Biochemist: Our target is a carboxymuconolactone decarboxylase family protein from a Chloroflexota bacterium, possibly one domain of a longer chain. Its sequence is: MDSETRKNQLLEKYNRRAIETGMRLQGEFFLRLVHEFDELDPQWTQVWLTWIYDHMYNRRKLDDKTRVLIIIGECVVADEAVQLPNHIRSALRMGATPDEIQEVILQAHIYAGMPRMIKGMRIFRELMRDLGLLNLTDPPFRGDAREPDLAANGPQGGSNG
The binder is an 89-residue minibinder, and our first template is: MRFLRDRAPRNAIVRRIARRILRFIAGGNDDRERLDRLVFALFALADEEGAALLEDVAFDPDASPEEIVSAVREVLRLVREEDDEDDDD

Predicted structure:
């Protein structure tokens, strides 16, 4: 079944705004996810699409990038390791840099504590290593050393590849 | 402003992953599971047109390396066209 046929079949059953919102955040993968859930339980799928993708993610007070970065932090605090990689990819899709995502995961220690933050950081860094993107991040515990080194005349912006 | 933030960071990531796939195949690496994860990630990050180019190889465990390379090169061509439109060079 091709992607256009899959989309059209889902739109006969489910709200267009929900489907298009999920596609915006997660790409064409979202159609396959909805199709899988539709085969499993259409009633649950209707509730899930309506509450999250038709309503929550379509509220306009925050942009998509901000929402996904917040969700990543929530995943770390809640110890949600299964969905965390999906939301990291979604953040990249929304234009977040690997460094921004890393910072969100690091900041989560404030309410999650070190063990959950370290677990989330390992998941993030393994994904970045798999994708060949690890060199786009600073080491997570060094932070922004440029501020302690402000006496230097060269900015720290040249430290990444 | 839209052109300050939208496609450039994502397209840079897409190019890096696409090139990693091509190097992975050209290097003769036989770790098919890792190749599949790379192609899936590229599929998940691509825009609708790029995802359509990748869908058949991203979800076919028997897709040949040649088919994967062909699809990935088309995605790189598409991303280059988008970058030229945004003056991202």
């Amino acid at each position: 079944m091709d992607s256009e046929t899959r989309k059209n079949q889902l739109l006969e059953k489910y709200n267009r705004r929900a489907i298009e919102t999920g596609m915006r955040l997660q790409g064409e993968f979202f159609l396959r996810l909805v199709h899988e859930f539709d085969e499993l339980d259409p009633q649950w799928t209707q509730v899930w699409l309506t509450w999250i993708y038709d309503h929550m993610y379509n509220r306009r007070k925050l942009d998509d990038k901000t929402r996904v970065l917040i969700i990543i932090g929530e995943c770390v605090v809640a110890d949600e390791a299964v969905q965390l990689p999906n939301h990291i990819r979604s953040a990249l899709r929304m234009g977040a840099t690997p460094d921004e995502i890393q910072e969100v995961i690091l900041q989560a220690h404030i309410y999650a504590g070190m063990p959950r933050m370290i677990k989330g950081m390992r998941i993030f860094r393994e994904l970045m290593r798999d994708l060949g993107l690890l060199n786009l991040t600073d080491p997570p515990f060094r932070g922004d050393a440029r501020e302690p080194d402000l006496a230097a005349n060269g900015p720290q912006g040249g430290s990444n590849g | 402003m839209r052109f300050l933030r939208d496609r450039a960071p994502r397209n840079a990531i897409v190019r890096r992953i696409a090139r990693r796939i091509l190097r992975f195949i050209a290097g003769g690496n036989d770790d098919r599971e890792r190749l599949d994860r790379l192609v899936f990630a590229l599929f998940a990050l691509a825009d609708e047109e790029g995802a359509a180019l990748l869908e058949d190889v991203a979800f076919d465990p028997d897709a040949s390396p040649e088919e994967i390379v062909s699809a990935v090169r088309e995605v790189l061509r598409l991303v280059r066209e988008e970058d030229d439109e945004d003056d991202d060079d």
How does it sit?

Structural biologist: Three binder helices make the contact. On helix 1, Ile13 and Ile17 rest against target Pro98, Leu131 and Leu133. On helix 2, Arg34 and Arg37 form salt bridges with target Asp130, while Leu45 covers target Leu92 and Arg93. On helix 3, Glu55 pairs with target Arg6 and Arg32. All of this is modelled: the structures are computed, and every effect on binding we discuss is a calculated estimate, not a laboratory result.

Biochemist: Start with glutamate 55 to tyrosine. The glutamate touches target Ser3 and bridges Arg6 and Arg32. If the binder carried this mutation, would its binding get stronger?

Structural biologist: No, it is predicted to weaken, so Glu55 stays. The model finds no reliable placement for the tyrosine variant. A likely reason is charge: tyrosine is neutral and cannot replace an acid between two arginines.

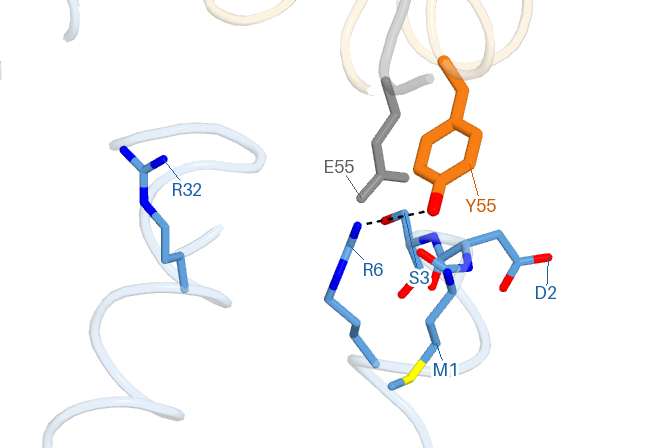
Close-up of glutamate 55 to tyrosine, old side chain gray and new one orange, with target Met1, Asp2, Ser3, Arg6 and Arg32 in blue. Dashes in these pictures mark polar contacts in a single prediction; some don't hold up in repeat predictions, and the text doesn't count them.

Biochemist: Next, phenylalanine 43 to threonine, on helix 2. The phenylalanine lies against target Glu28 and Phe29. Does the mutation damage binding?

Structural biologist: It doesn't; predicted binding is about stable, and the template is unchanged. Thr43 has no lasting contact with the target, and Glu55 loses its bridge to Arg32, though Leu45 now reaches Arg89. Perhaps the phenylalanine's contacts were worth little here.

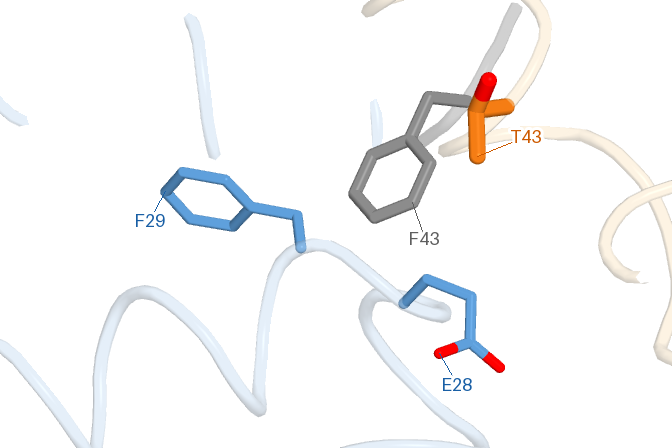
Close-up of phenylalanine 43 to threonine, with target Glu28 and Phe29.

Biochemist: Now a pair: alanine 44 to leucine and alanine 51 to asparagine. Ala44's backbone hydrogen-bonds to target Arg93, and Ala51 sits on target Glu28. Could the pair weaken the interaction?

Structural biologist: Yes, and by a large margin in the prediction, so both alanines stay. No trustworthy pose emerges. Both new side chains are bigger, so crowding is a plausible cause, but this variant cannot say which mutation is responsible.

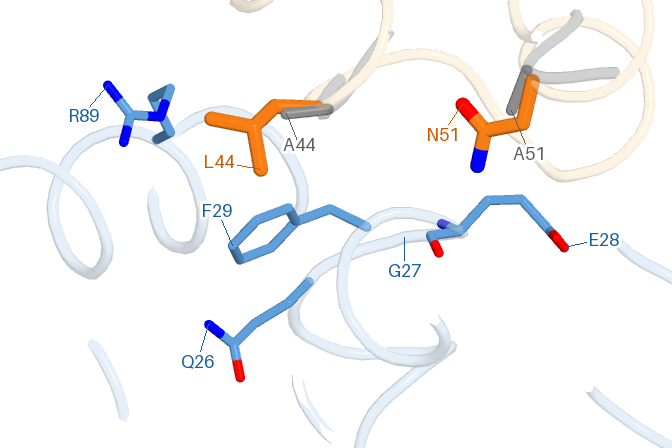
Close-up of alanine 44 to leucine and alanine 51 to asparagine, laid onto the earlier design's pose, with target Gln26, Gly27, Glu28, Phe29 and Arg89.

Biochemist: Take alanine 44 to leucine again, this time with glutamate 48 to isoleucine. Glu48 begins helix 3, near target Glu4 and Glu28, which share its negative charge. Does this pair leave affinity intact?

Structural biologist: No, affinity is predicted to drop sharply, and the template stands. Again the pose is not dependable. Removing a like charge might have been expected to help, yet the pair fails. Leucine 44 is common to both failed pairs, which makes it a suspect, though it has not been tested alone.

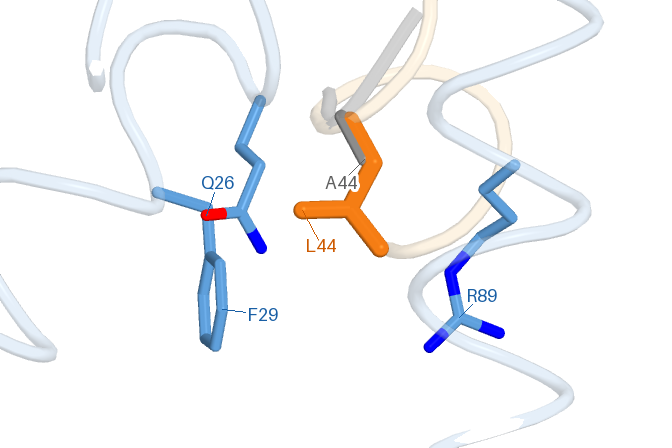
Close-up of alanine 44 to leucine, laid onto the earlier design's pose, with target Gln26, Phe29 and Arg89.

Biochemist: Another pair: arginine 20 to serine and arginine 37 to lysine. Arg20 hydrogen-bonds to the backbone of target Arg129 and Asp130 and rests on Leu131 and Gly132. Arg37 bridges Asp130. Is recognition compromised?

Structural biologist: Recognition is predicted to be nearly unaffected, so the template keeps both arginines. Ser20 only grazes Leu131 and Gly132, but Lys37 preserves the bridge to Asp130, as its positive charge would allow. Arg34 also picks up hydrogen bonds to the backbone of Arg129 and Asp130, which may offset what serine gives up.

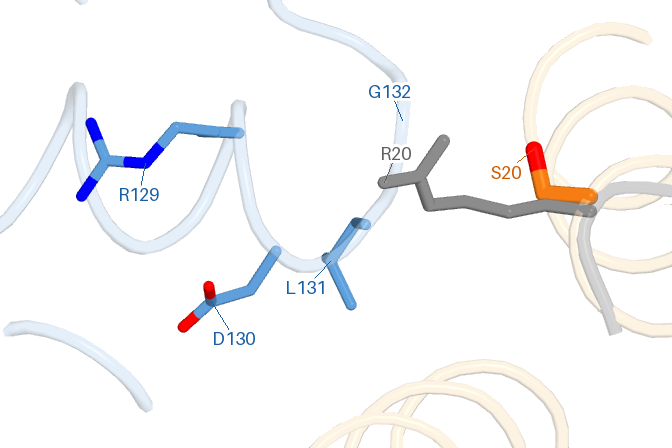
Close-up of arginine 20 to serine, with target Arg129, Asp130, Leu131 and Gly132.

Biochemist: Arginine 16 to threonine, on helix 1. The arginine lies along target Leu133 and Leu136. Would the mutation make binding stronger?

Structural biologist: No, the model expects weaker binding, and Arg16 remains. The variant has no well-defined pose. Threonine is much shorter, so it probably cannot cover the two leucines as the long arginine does.

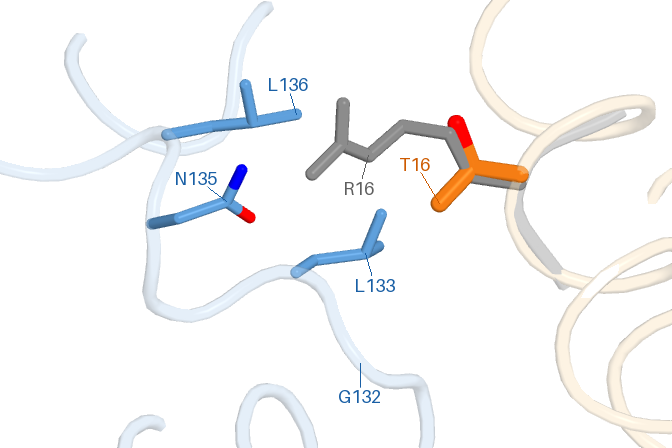
Close-up of arginine 16 to threonine, with target Gly132, Leu133, Asn135 and Leu136.

Biochemist: Leucine 38 to asparagine, mid-helix 2. The leucine packs against target Leu131. Does the change harm binding?

Structural biologist: Not by the prediction, which puts binding at about the same level; the template keeps leucine. Asn38 still touches Leu131 and adds a hydrogen bond to the backbone of Asp130. One reading is that this polar gain roughly pays for the lost greasy surface.

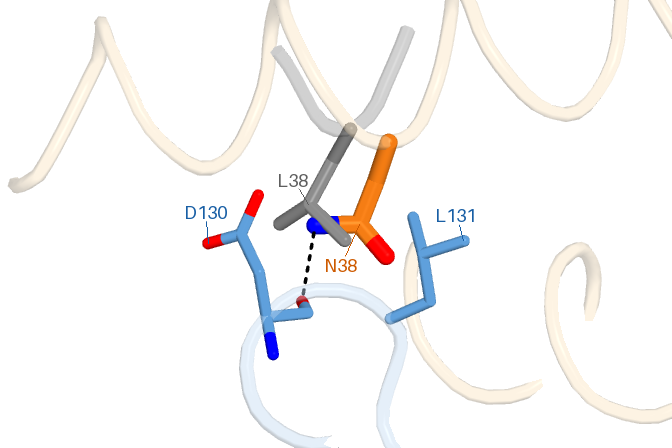
Close-up of leucine 38 to asparagine, with target Asp130 and Leu131.

Biochemist: Arginine 34 to glutamate, also on helix 2. The arginine forms a salt bridge with target Asp130. Could this weaken the interaction?

Structural biologist: Yes, very much so in the prediction, and Arg34 stays. The model no longer places the binder with any confidence. The mutation turns an attraction into a repulsion, with acid facing acid, which is the probable cause.

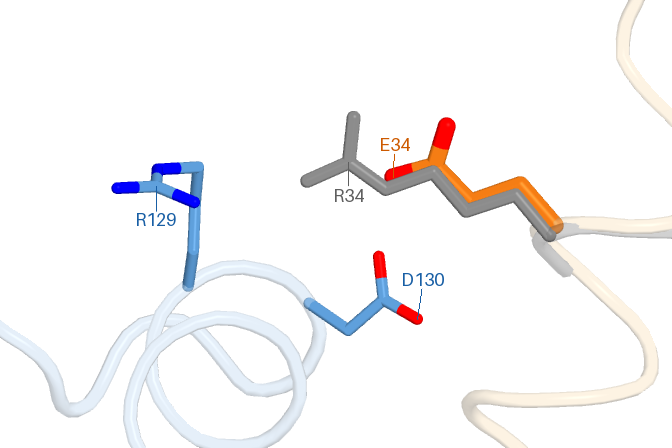
Close-up of arginine 34 to glutamate, laid onto the earlier design's pose, with target Arg129 and Asp130.

Biochemist: A pair: arginine 20 to histidine and alanine 52 to glutamate. Arg20 has the contacts we described, from Arg129 to Gly132; Ala52, on helix 3, has no steady contact. Is affinity left intact?

Structural biologist: It changes for the better: affinity is predicted to increase, and both mutations enter the template. His20 keeps a hydrogen bond to the backbone of Asp130 and its packing on Leu131 and Gly132. Glu52 merely comes near target Glu4, a like charge. Ile13 now reaches Leu92, and Ile17 reaches Leu133. Those added apolar contacts may explain the gain, but the two mutations cannot be credited separately.

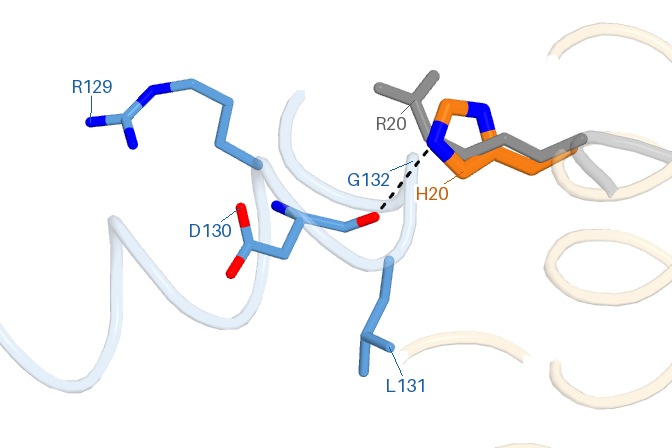
Close-up of arginine 20 to histidine, with target Arg129, Asp130, Leu131 and Gly132.

Biochemist: On that new template, leucine 45 to isoleucine, near the end of helix 2. The leucine packs on target Leu92 and Arg93, and its backbone hydrogen-bonds to Arg93. Does the mutation compromise recognition?

Structural biologist: No, recognition is predicted to improve, so isoleucine 45 joins the template. It keeps those contacts and also packs on Arg89. Ala44 loses its backbone hydrogen bond to Arg93, so the trade is not all one way. Isoleucine is just as greasy as leucine but shaped differently, and that shape may suit this surface better.

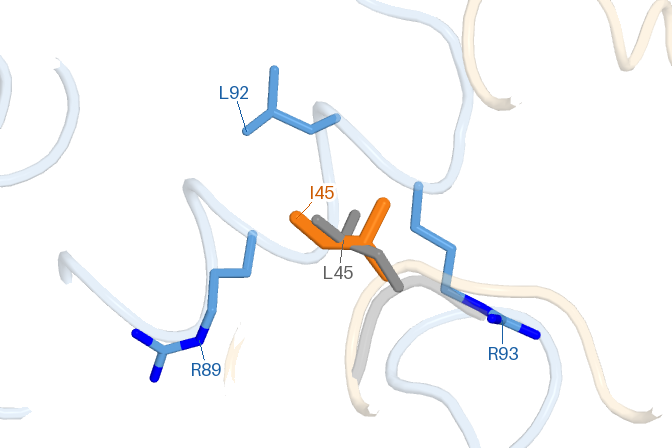
Close-up of leucine 45 to isoleucine, with target Arg89, Leu92 and Arg93.

Biochemist: Phenylalanine 59 to valine, on helix 3. The phenylalanine packs on target Arg32. Would binding get stronger?

Structural biologist: No, it is expected to stay about the same, and the template keeps phenylalanine. The smaller valine makes only marginal contact with Arg32, so the aromatic ring probably contributes little there.

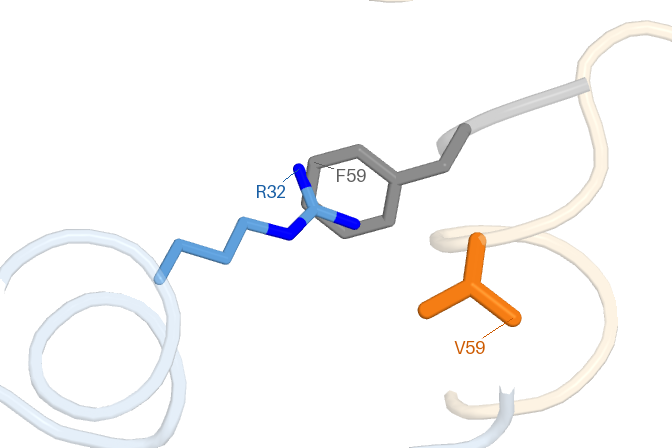
Close-up of phenylalanine 59 to valine, with target Arg32.

Biochemist: Two mutations in the leading loop: arginine 2 to leucine and phenylalanine 3 to leucine. Arg2 has no steady contact, and Phe3 just brushes target Asp63. Is binding damaged?

Structural biologist: Predicted binding holds about steady, and the template is not updated. Neither leucine settles on the target. With so little contact before or after, a small effect is unsurprising.

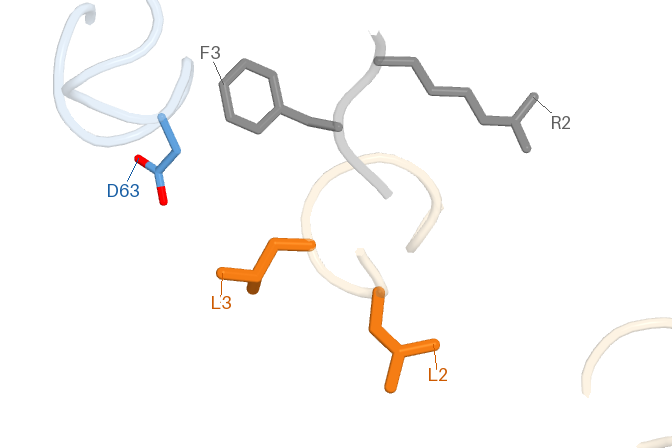
Close-up of phenylalanine 3 to leucine and arginine 2 to leucine, with the old binder laid onto the new pose and target Asp63 shown.

Biochemist: Arginine 10 to alanine with alanine 51 to aspartate. Arg10 packs on target Arg93 despite their shared charge, and Ala51 sits on Glu28. Could the pair weaken the interaction?

Structural biologist: Unlikely; the model expects similar binding, and the template stays put. Asp51 bridges Arg93 and hydrogen-bonds to the backbone of Glu28. Against that, Ile45 loses its contacts with Arg93, and binder Glu52 and Glu55 come near Glu28, acid beside acid. Those gains and losses may cancel.

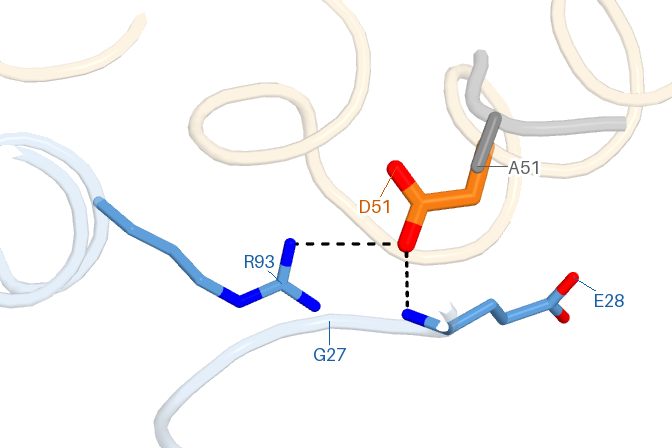
Close-up of alanine 51 to aspartate, with target Gly27, Glu28 and Arg93.

Biochemist: Back to position 38, now leucine to threonine. The leucine still packs on target Leu131. Does affinity stay as it was?

Structural biologist: No, it is predicted to rise, and threonine 38 enters the template. It packs on Leu131 and hydrogen-bonds to the backbone of Asp130, while Arg34 gains a hydrogen bond to the backbone of Arg129. A small side chain that is part polar, part greasy seems to fit. Asparagine made the same two contacts without a gain, so they cannot be the whole story; it was also judged on an earlier template.

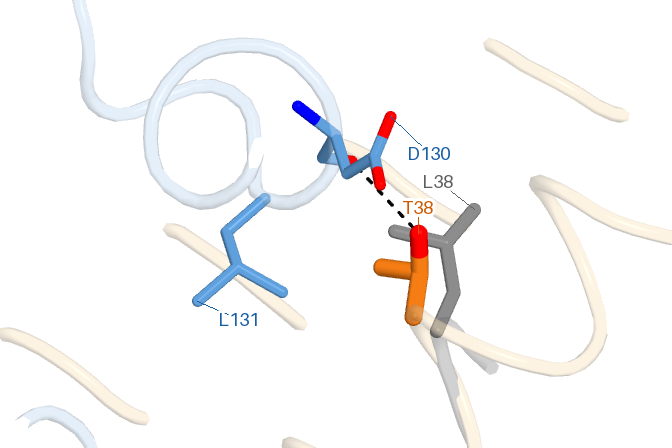
Close-up of leucine 38 to threonine, with target Asp130 and Leu131.

Biochemist: Alanine 46 to glutamate, in the loop after helix 2. The alanine's backbone hydrogen-bonds to target Arg93. Is recognition compromised?

Structural biologist: Yes, severely, by the prediction, and alanine 46 stays. The pose is no longer reliable. An acid near an arginine might sound favorable, so charge does not explain this. The larger side chain may disturb the tight loop, but the contacts do not settle it.

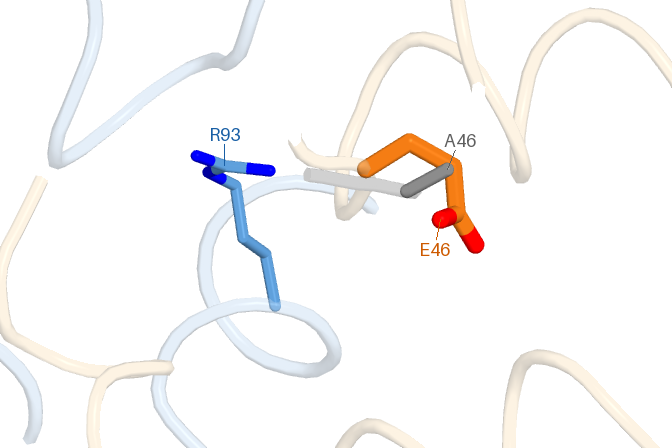
Close-up of alanine 46 to glutamate, laid onto the earlier design's pose, with target Arg93.

Biochemist: Valine 69 to alanine, on helix 4, where the valine has no steady target contact. Would that strengthen binding?

Structural biologist: No, predicted binding is about the same, and valine remains in the template. Alanine 69 does not meet the target either, which fits the small effect.

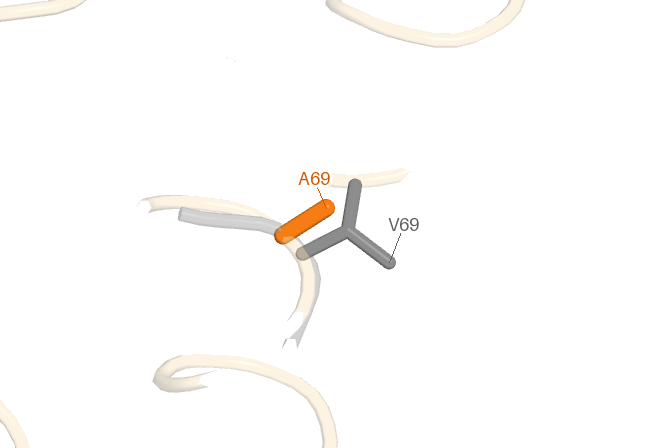
Close-up of valine 69 to alanine, with no target residue close enough to be drawn.

Biochemist: Proline 65 to lysine, also on helix 4 and also without steady contact. Does it harm binding?

Structural biologist: It doesn't appear to; the prediction is close to unchanged, and the template keeps proline. The lysine's new charge finds no partner on the target.

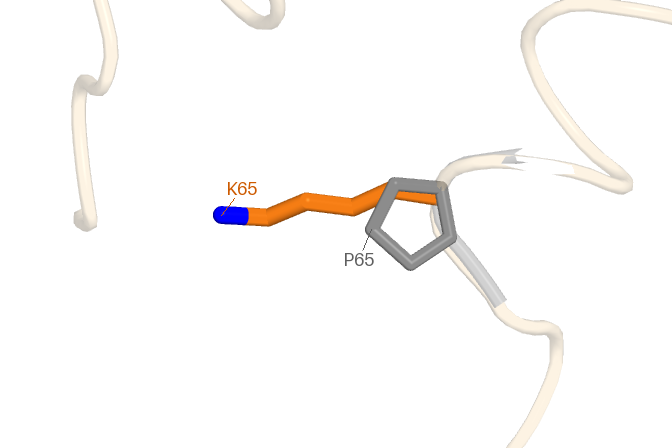
Close-up of proline 65 to lysine, with no target residue close enough to be drawn.

Biochemist: Aspartate 6 to asparagine with glycine 27 to serine. One is in the leading loop, the other on helix 1, and neither has a steady contact. Could they weaken the interaction?

Structural biologist: Unlikely; binding is modelled as much the same, and neither mutation is adopted. Asn6 only skims target Met94, and Ser27 reaches nothing, so there is little to shift the balance.

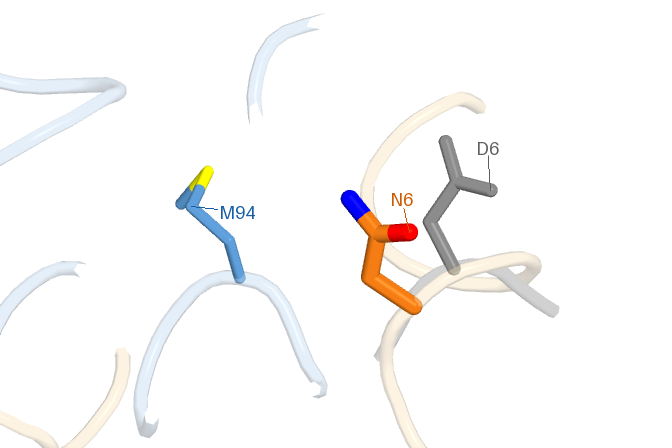
Close-up of aspartate 6 to asparagine, with target Met94.

Biochemist: So which design ends up best?

Structural biologist: The template with histidine 20, threonine 38, isoleucine 45 and glutamate 52. It is predicted to bind far better than the starting design, with a confident modelled interface. Its sequence is: MRFLRDRAPRNAIVRRIARHILRFIAGGNDDRERLDRTVFALFAIADEEGAELLEDVAFDPDASPEEIVSAVREVLRLVREEDDEDDDD

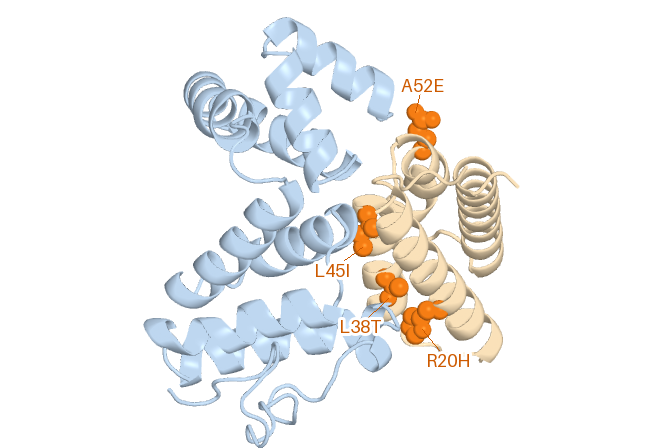
The whole final complex, target pale blue and binder pale orange, with the side chains that differ from the start as orange spheres.

Biochemist: What does this target want from a binder, then?

Structural biologist: The predictions favor a greasy core framed by well-placed charges. Ile13, Ile17 and Ile45 cover target Leu92, Leu131 and Leu133, and at 45 isoleucine is preferred to leucine. Position 16 needs a long side chain like arginine to cover Leu133 and Leu136.

For charge, keep a base at 34 facing Asp130, and never an acid. Position 37 also faces Asp130, and lysine seems tolerated there, though it was tried only alongside serine 20. At 55, keep the acid between Arg6 and Arg32.

Position 38 favors threonine over leucine, while asparagine brought no gain. Histidine 20 looks promising, but it arrived together with glutamate 52, so its own share is unknown.

Avoid glutamate at 46. Be wary of leucine at 44, which was present in two failed pairs but never isolated. Positions 43 and 59 tolerate smaller side chains, and changes at 2, 3, 6, 27, 65 and 69, away from steady contact, bring no predicted gain. Whether any of these designs truly binds remains for experiment to decide.